Q: Which surface of the target, a bacterial Bro-N domain-containing protein, does this nanobody cover? Both chains are numbered sequentially.

Target: MDTHLAVFEGKQIRKLMHHGEWWFSVTDICTVLTESPDGGAYWRKLKQRLLEEGSQVVTFCHGLKLEASDGKKYETDCANTEGVFRIIQSIP

Starting nanobody: EVQLVESGGGLVQAGGSLRLFCAASGFTVSRYAMAWLRQAPGKRREWVALIFRNGLELYADSVKDRFTISRDNAKNTVSLQMNSLKPEDTAIYFCARVGGREGILWGQGTQVTVSS

A: A largely hydrophobic patch, formed by the target's helical Val32, Leu33, Phe85 and Ile88 and strand residues Phe8, Ile13 and Phe24, with Lys11 and Glu35 at its edge. Every structure and every gain, loss or tie described here is a computational estimate, not a measurement.

Q: The first trial changes the binder's arginine 53 to serine and asparagine 54 to glutamate in CDR2, and glycine 100 to arginine in CDR3. What happens?

A: It underperforms the start in silico, with no reliable pose. Arg53 and Asn54 originally hydrogen-bond to the target's backbone, while Gly100 only grazes its Pro92. No single mutation can be blamed.

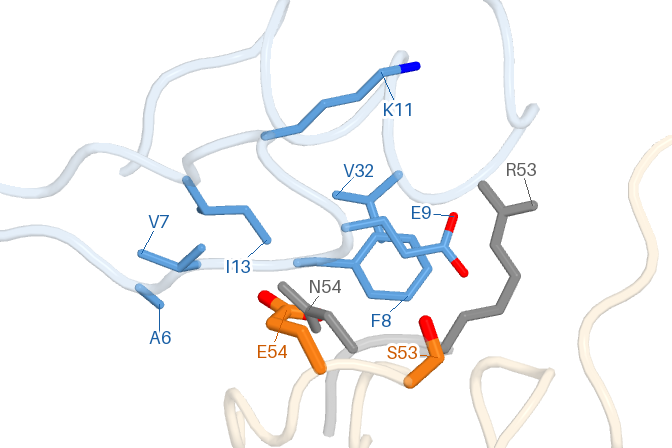
Arginine 53 to serine and asparagine 54 to glutamate near target Phe8, Lys11 and Val32, with old side chains gray, new ones orange and target residues blue. In every panel, a dashed line is a polar contact in that particular model; the discussion ignores those that don't recur across predictions.

Q: What about arginine 31 to lysine, in CDR1?

A: It ties in silico, so the start stays. Both side chains are positive, and neither touches the target steadily.

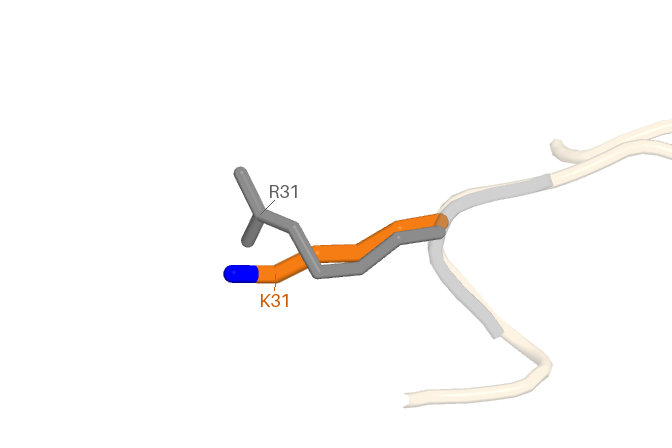
Arginine 31 to lysine, with no target residue close enough to draw.

Q: And asparagine 54 to glutamate alone?

A: This underperforms in silico. Asn54 rests against the target's Phe8 and Lys11 and hydrogen-bonds to the Lys11 backbone. Glutamate yields no dependable pose, perhaps because this version of the loop relies on those contacts.

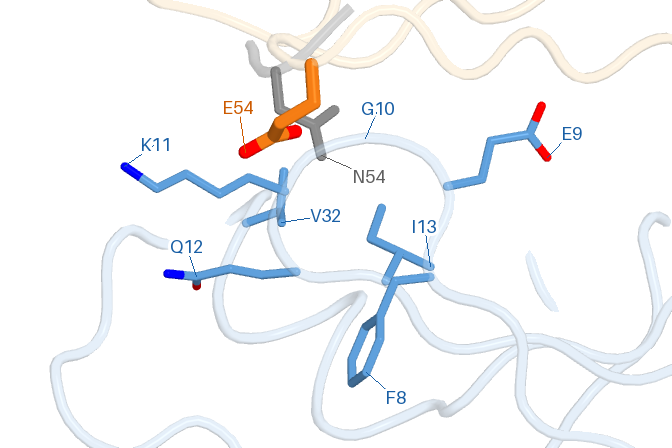
Asparagine 54 to glutamate beside target Phe8 and Lys11.

Q: How about leucine 50 to phenylalanine and arginine 53 to tryptophan in CDR2, with valine 98 to phenylalanine in CDR3?

A: The variant underperforms badly in silico and cannot be placed with confidence. Leu50 already meets the target's Phe85, and Val98 its Ile88, so three new aromatic groups may overcrowd the interface.

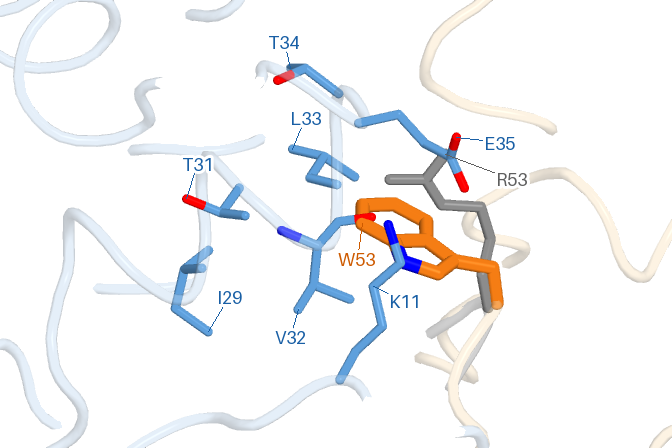
Arginine 53 to tryptophan, overlaid on the earlier pose near target Val32 and Glu35.

Q: Suppose leucine 50 to phenylalanine and valine 98 to phenylalanine come with asparagine 54 to arginine?

A: Again it underperforms heavily in silico, without a settled pose. The two shared phenylalanines are suspects, but Asn54's backbone-bonding amide is gone too.

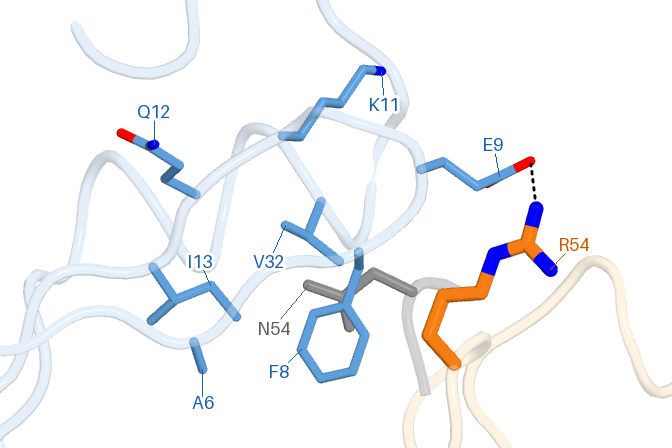
Asparagine 54 to arginine near target Phe8, Glu9 and Lys11.

Q: What does leucine 50 to tyrosine do?

A: On its own, it underperforms by a wide margin in silico. Leucine's contact with the target's Phe85 gives way to an uncertain pose. A rigid ring probably does not fit here, consistent with both Phe50 variants.

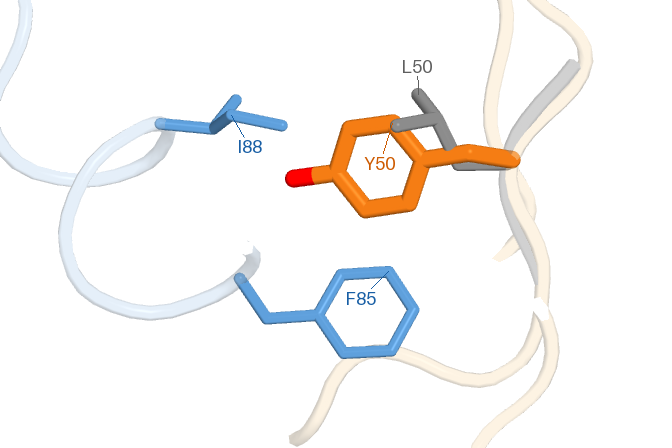
Leucine 50 to tyrosine, overlaid on the earlier pose beside target Phe85 and Ile88.

Q: What comes of arginine 53 to asparagine with glycine 100 to leucine?

A: The pair greatly outperforms the start in silico and becomes the best design so far. Where glycine offered almost nothing, Leu100 nestles against the target's Cys30, Leu33, Thr34, Tyr42 and Ile91, and its backbone hydrogen-bonds to Tyr42. Asn53 keeps a bond to the target's Val32 backbone, adds one to Glu35, and removes a positive charge near Lys11. The binder's Arg31 also gains a salt bridge to Glu35. Burying leucine and easing repulsion could both help, but their shares are unknown.

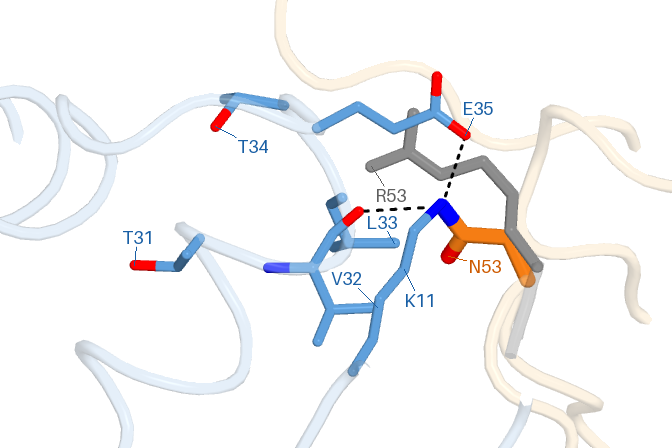
Arginine 53 to asparagine near target Lys11, Val32 and Glu35.

Q: Building on that, valine 98 to glutamine?

A: In silico it underperforms sharply, leaving no trustworthy pose. Valine lies against the target's Ile88, a greasy neighbor that probably leaves a polar amide without hydrogen-bond partners.

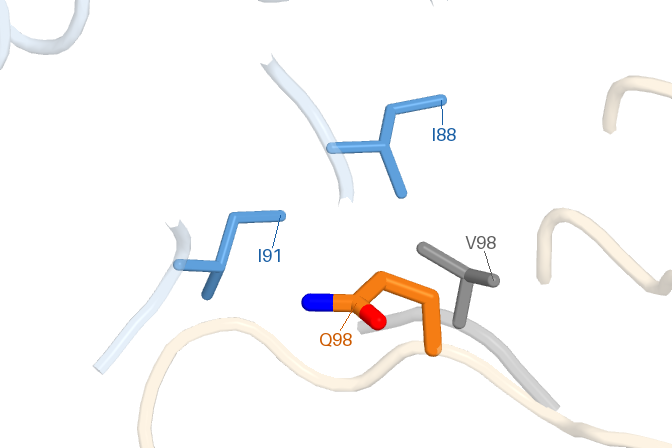
Valine 98 to glutamine, overlaid on the earlier pose near target Ile88 and Ile91.

Q: And asparagine 53 to proline, asparagine 54 to lysine and valine 98 to phenylalanine?

A: They underperform severely in silico, and the pose is unresolved. The asparagines hydrogen-bond to the target's Ala6, Lys11, Val32 and Glu35. Proline cannot donate such bonds, and lysine brings positive charge toward Lys11, though Phe98 could equally be responsible.

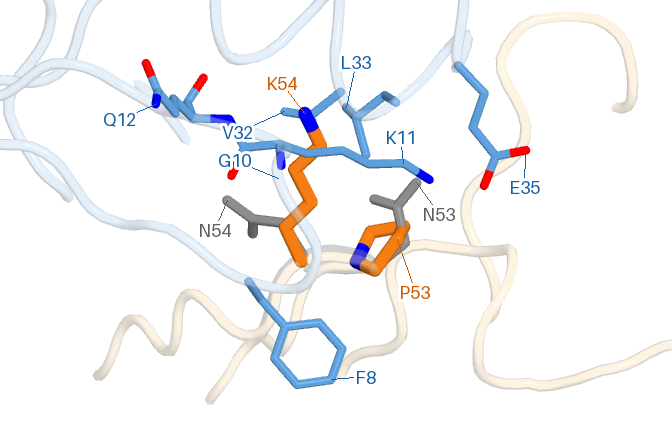
Asparagine 53 to proline and asparagine 54 to lysine, overlaid on the earlier pose near target Lys11, Val32 and Glu35.

Q: What about glycine 55 to phenylalanine in CDR2 and glycine 103 to phenylalanine in CDR3?

A: This trial underperforms by a lot in silico. The glycines only skim the target, and the rings do no more: Phe55 brushes its Val7, and Phe103 finds no lasting partner. Despite some new contacts elsewhere, the binder loses Arg31's salt bridge and framework Trp47's hydrogen bond to target Gln89, suggesting a shifted fit.

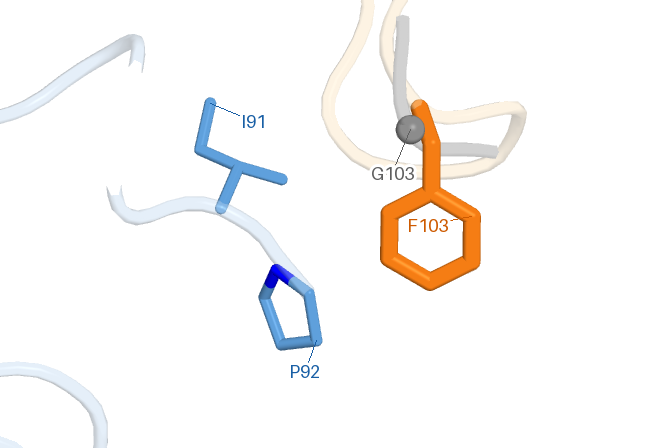
Glycine 103 to phenylalanine near target Ile91 and Pro92.

Q: How do phenylalanine 52 to arginine and leucine 58 to serine fare, both in CDR2?

A: They underperform drastically in silico, with no credible pose. Phe52 covers the target's Ile13, Ile29, Leu33 and Ile88, and Leu58 its Phe24, Val84 and Phe85. A charge and a small hydroxyl are presumably poor substitutes on such oily surfaces.

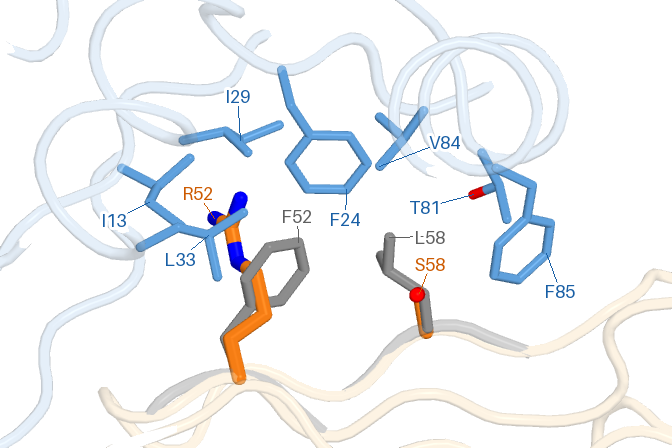
Phenylalanine 52 to arginine and leucine 58 to serine, overlaid on the earlier pose near target Ile13, Phe24, Leu33 and Phe85.

Q: Valine 98 to proline with leucine 100 to isoleucine?

A: In silico this strongly underperforms, and no firm pose emerges. Proline restricts the backbone beside the target's Ile88, while isoleucine branches earlier than the leucine fitted between its Leu33 and Tyr42. Either could distort CDR3.

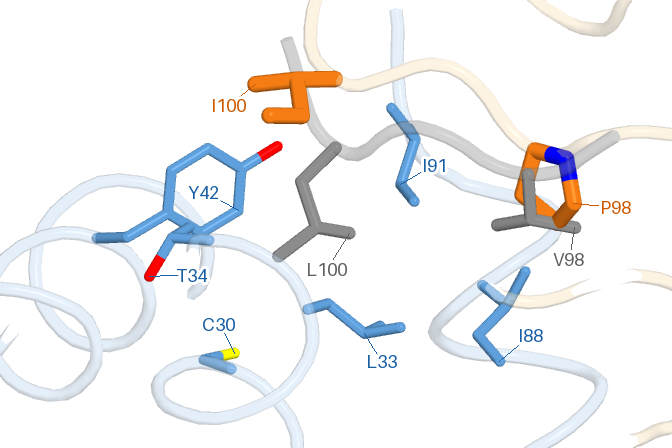
Valine 98 to proline and leucine 100 to isoleucine, overlaid on the earlier pose near target Leu33, Tyr42 and Ile88.

Q: What follows from glycine 99 to histidine, in CDR3?

A: It outperforms the best design so far in silico and is carried forward. Glycine hardly reaches the target's Ile91, whereas histidine lies against its Thr34 and Glu35 and hydrogen-bonds to Glu35. The binder's Leu100 adds a backbone bond to target Leu33, and Arg101 reaches target Tyr42. These gains apparently outweigh Asn53 losing target Val32, Phe52 losing target Ile88, and the binder's Glu102 approaching the like-charged Glu35.

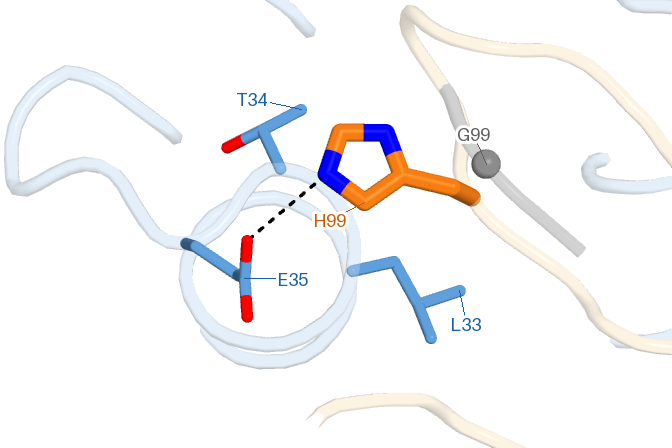
Glycine 99 to histidine beside target Leu33, Thr34 and Glu35.

Q: And asparagine 54 to glutamate, glycine 55 to aspartate and valine 98 to isoleucine?

A: Together they outperform in silico and become the best design so far. Ile98, one carbon larger, keeps the target's Ile88 and adds Leu33. Position 54 gives up its contact with target Lys11, and neither acid touches the target steadily. Elsewhere, Trp47 and Asn53 gain bonds to the target's backbone at Phe85 and Val7, respectively. Fuller packing at 98 is a plausible but unisolated cause. Glu54 hurts in the starting design, so its effect may depend on its surroundings.

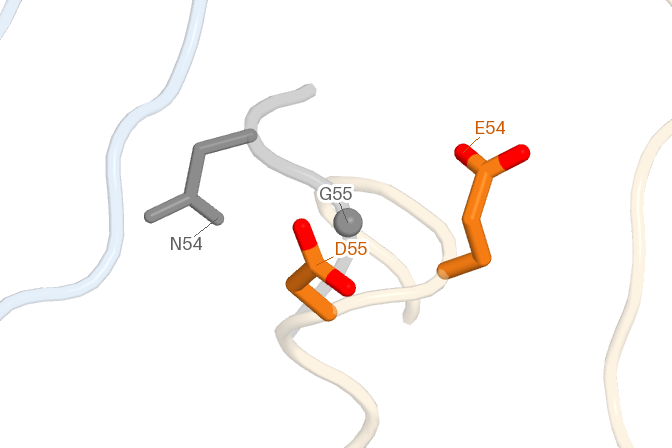
Asparagine 54 to glutamate and glycine 55 to aspartate, with the old binder overlaid on the new pose and no target residue close enough to draw.

Q: What does phenylalanine 52 to methionine do?

A: It underperforms steeply in silico. Methionine retains the target's Ile13, Val32 and Leu33 and trades Phe8 for Ile29, while the binder's Ile98 loses Leu33. Such modest changes do not fully explain the drop; the ring's flat, rigid shape may matter.

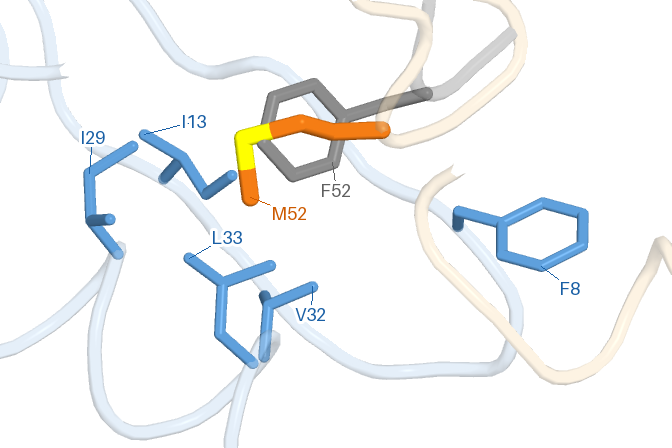
Phenylalanine 52 to methionine among target Phe8, Ile13, Ile29, Val32 and Leu33.

Q: How about tyrosine 32 to leucine in CDR1, tyrosine 59 to histidine in CDR2, and isoleucine 98 to methionine?

A: The combination underperforms substantially in silico. Binder positions 32 and 59 are marginal contacts before and after. Met98 only grazes the target's Leu33 and Ile88, and Trp47 loses its hydrogen bonds to target Phe85 and Gln89, suggesting a loosened core.

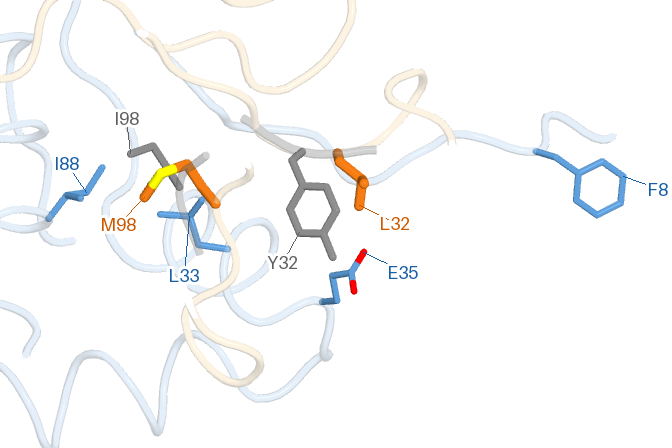
Isoleucine 98 to methionine and tyrosine 32 to leucine near target Phe8, Leu33, Glu35 and Ile88.

Q: Phenylalanine 52 to leucine, isoleucine 98 to glutamine and leucine 100 to asparagine?

A: In silico the trio underperforms markedly, with no convincing pose. All three original side chains touch the target's Leu33, so removing a ring and introducing two amides probably strips much of its hydrophobic cover.

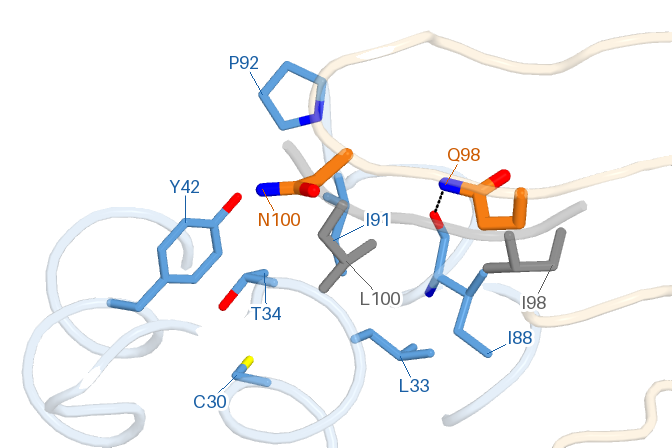
Isoleucine 98 to glutamine and leucine 100 to asparagine near target Leu33, Tyr42 and Ile88.

Q: What about arginine 31 to tyrosine with leucine 58 to aspartate?

A: That underperforms by far in silico, and its placement is uncertain. Tyrosine cannot form arginine's salt bridge with the target's Glu35, and aspartate would put a charge against its Phe24, Val84 and Phe85. Either could be costly.

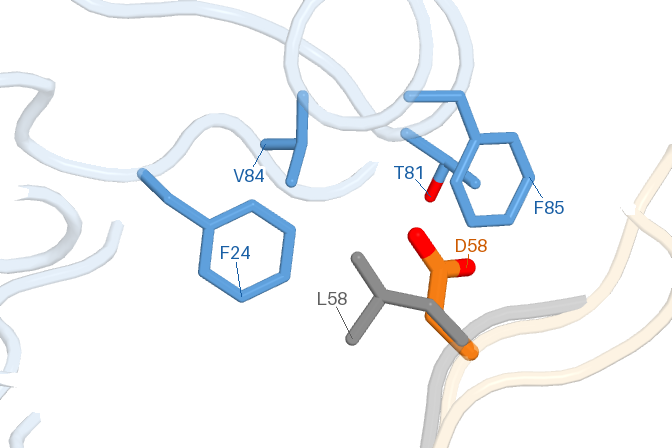
Leucine 58 to aspartate, overlaid on the earlier pose near target Phe24, Val84 and Phe85.

Q: And leucine 58 to methionine?

A: It draws about level in silico, so leucine stays. Methionine covers the same target residues, Phe24, Thr81, Val84 and Phe85, suggesting that this site accepts more than one hydrophobic shape.

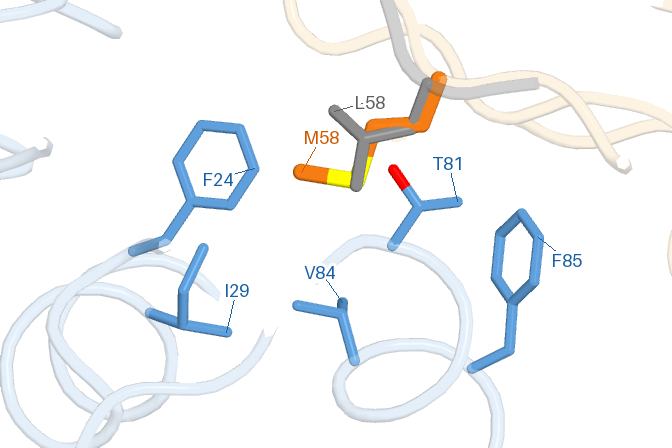
Leucine 58 to methionine against target Phe24, Thr81, Val84 and Phe85.

Q: Which design is best overall?

A: The one carrying Asn53, Glu54, Asp55, Ile98, His99 and Leu100. It far outperforms the start in silico, with a confidently predicted interface.

Final nanobody: EVQLVESGGGLVQAGGSLRLFCAASGFTVSRYAMAWLRQAPGKRREWVALIFNEDLELYADSVKDRFTISRDNAKNTVSLQMNSLKPEDTAIYFCARIHLREGILWGQGTQVTVSS

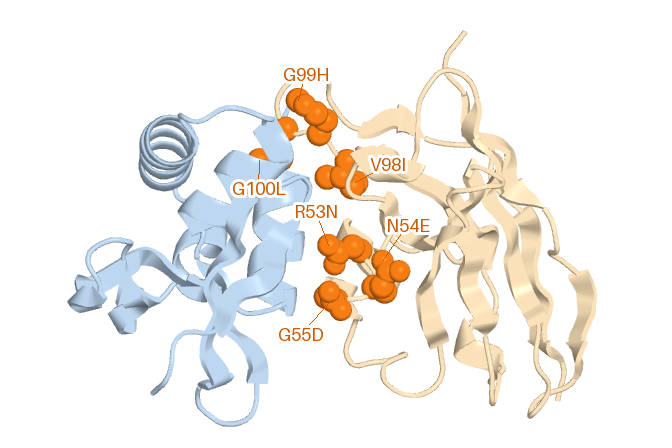
The whole final complex, with the target pale blue, the binder pale orange and side chains that differ from the start as orange spheres.

Q: What does this target want from a binder?

A: The predictions favor well-fitted hydrophobic side chains at the center. Trp47 and Leu50 cover the target's Phe85; Phe52 spans its Phe8, Ile13, Val32 and Leu33; and leucine or methionine at 58 meets its Phe24 and Val84. In CDR3, a branched aliphatic residue at 98 rests on target Ile88, and Leu100 reaches target Leu33, Tyr42 and Ile91.

At the rim they favor polar partners: Arg31 and His99 for the target's Glu35, and Asn53 for its backbone. They disfavor tyrosine at 50, methionine at 52 and glutamine at 98. Less certainly, since these come only in combinations, they argue against polar or charged side chains at 52, 58 and 100, proline at 53 or 98, and phenylalanine at 50, 55, 98 or 103.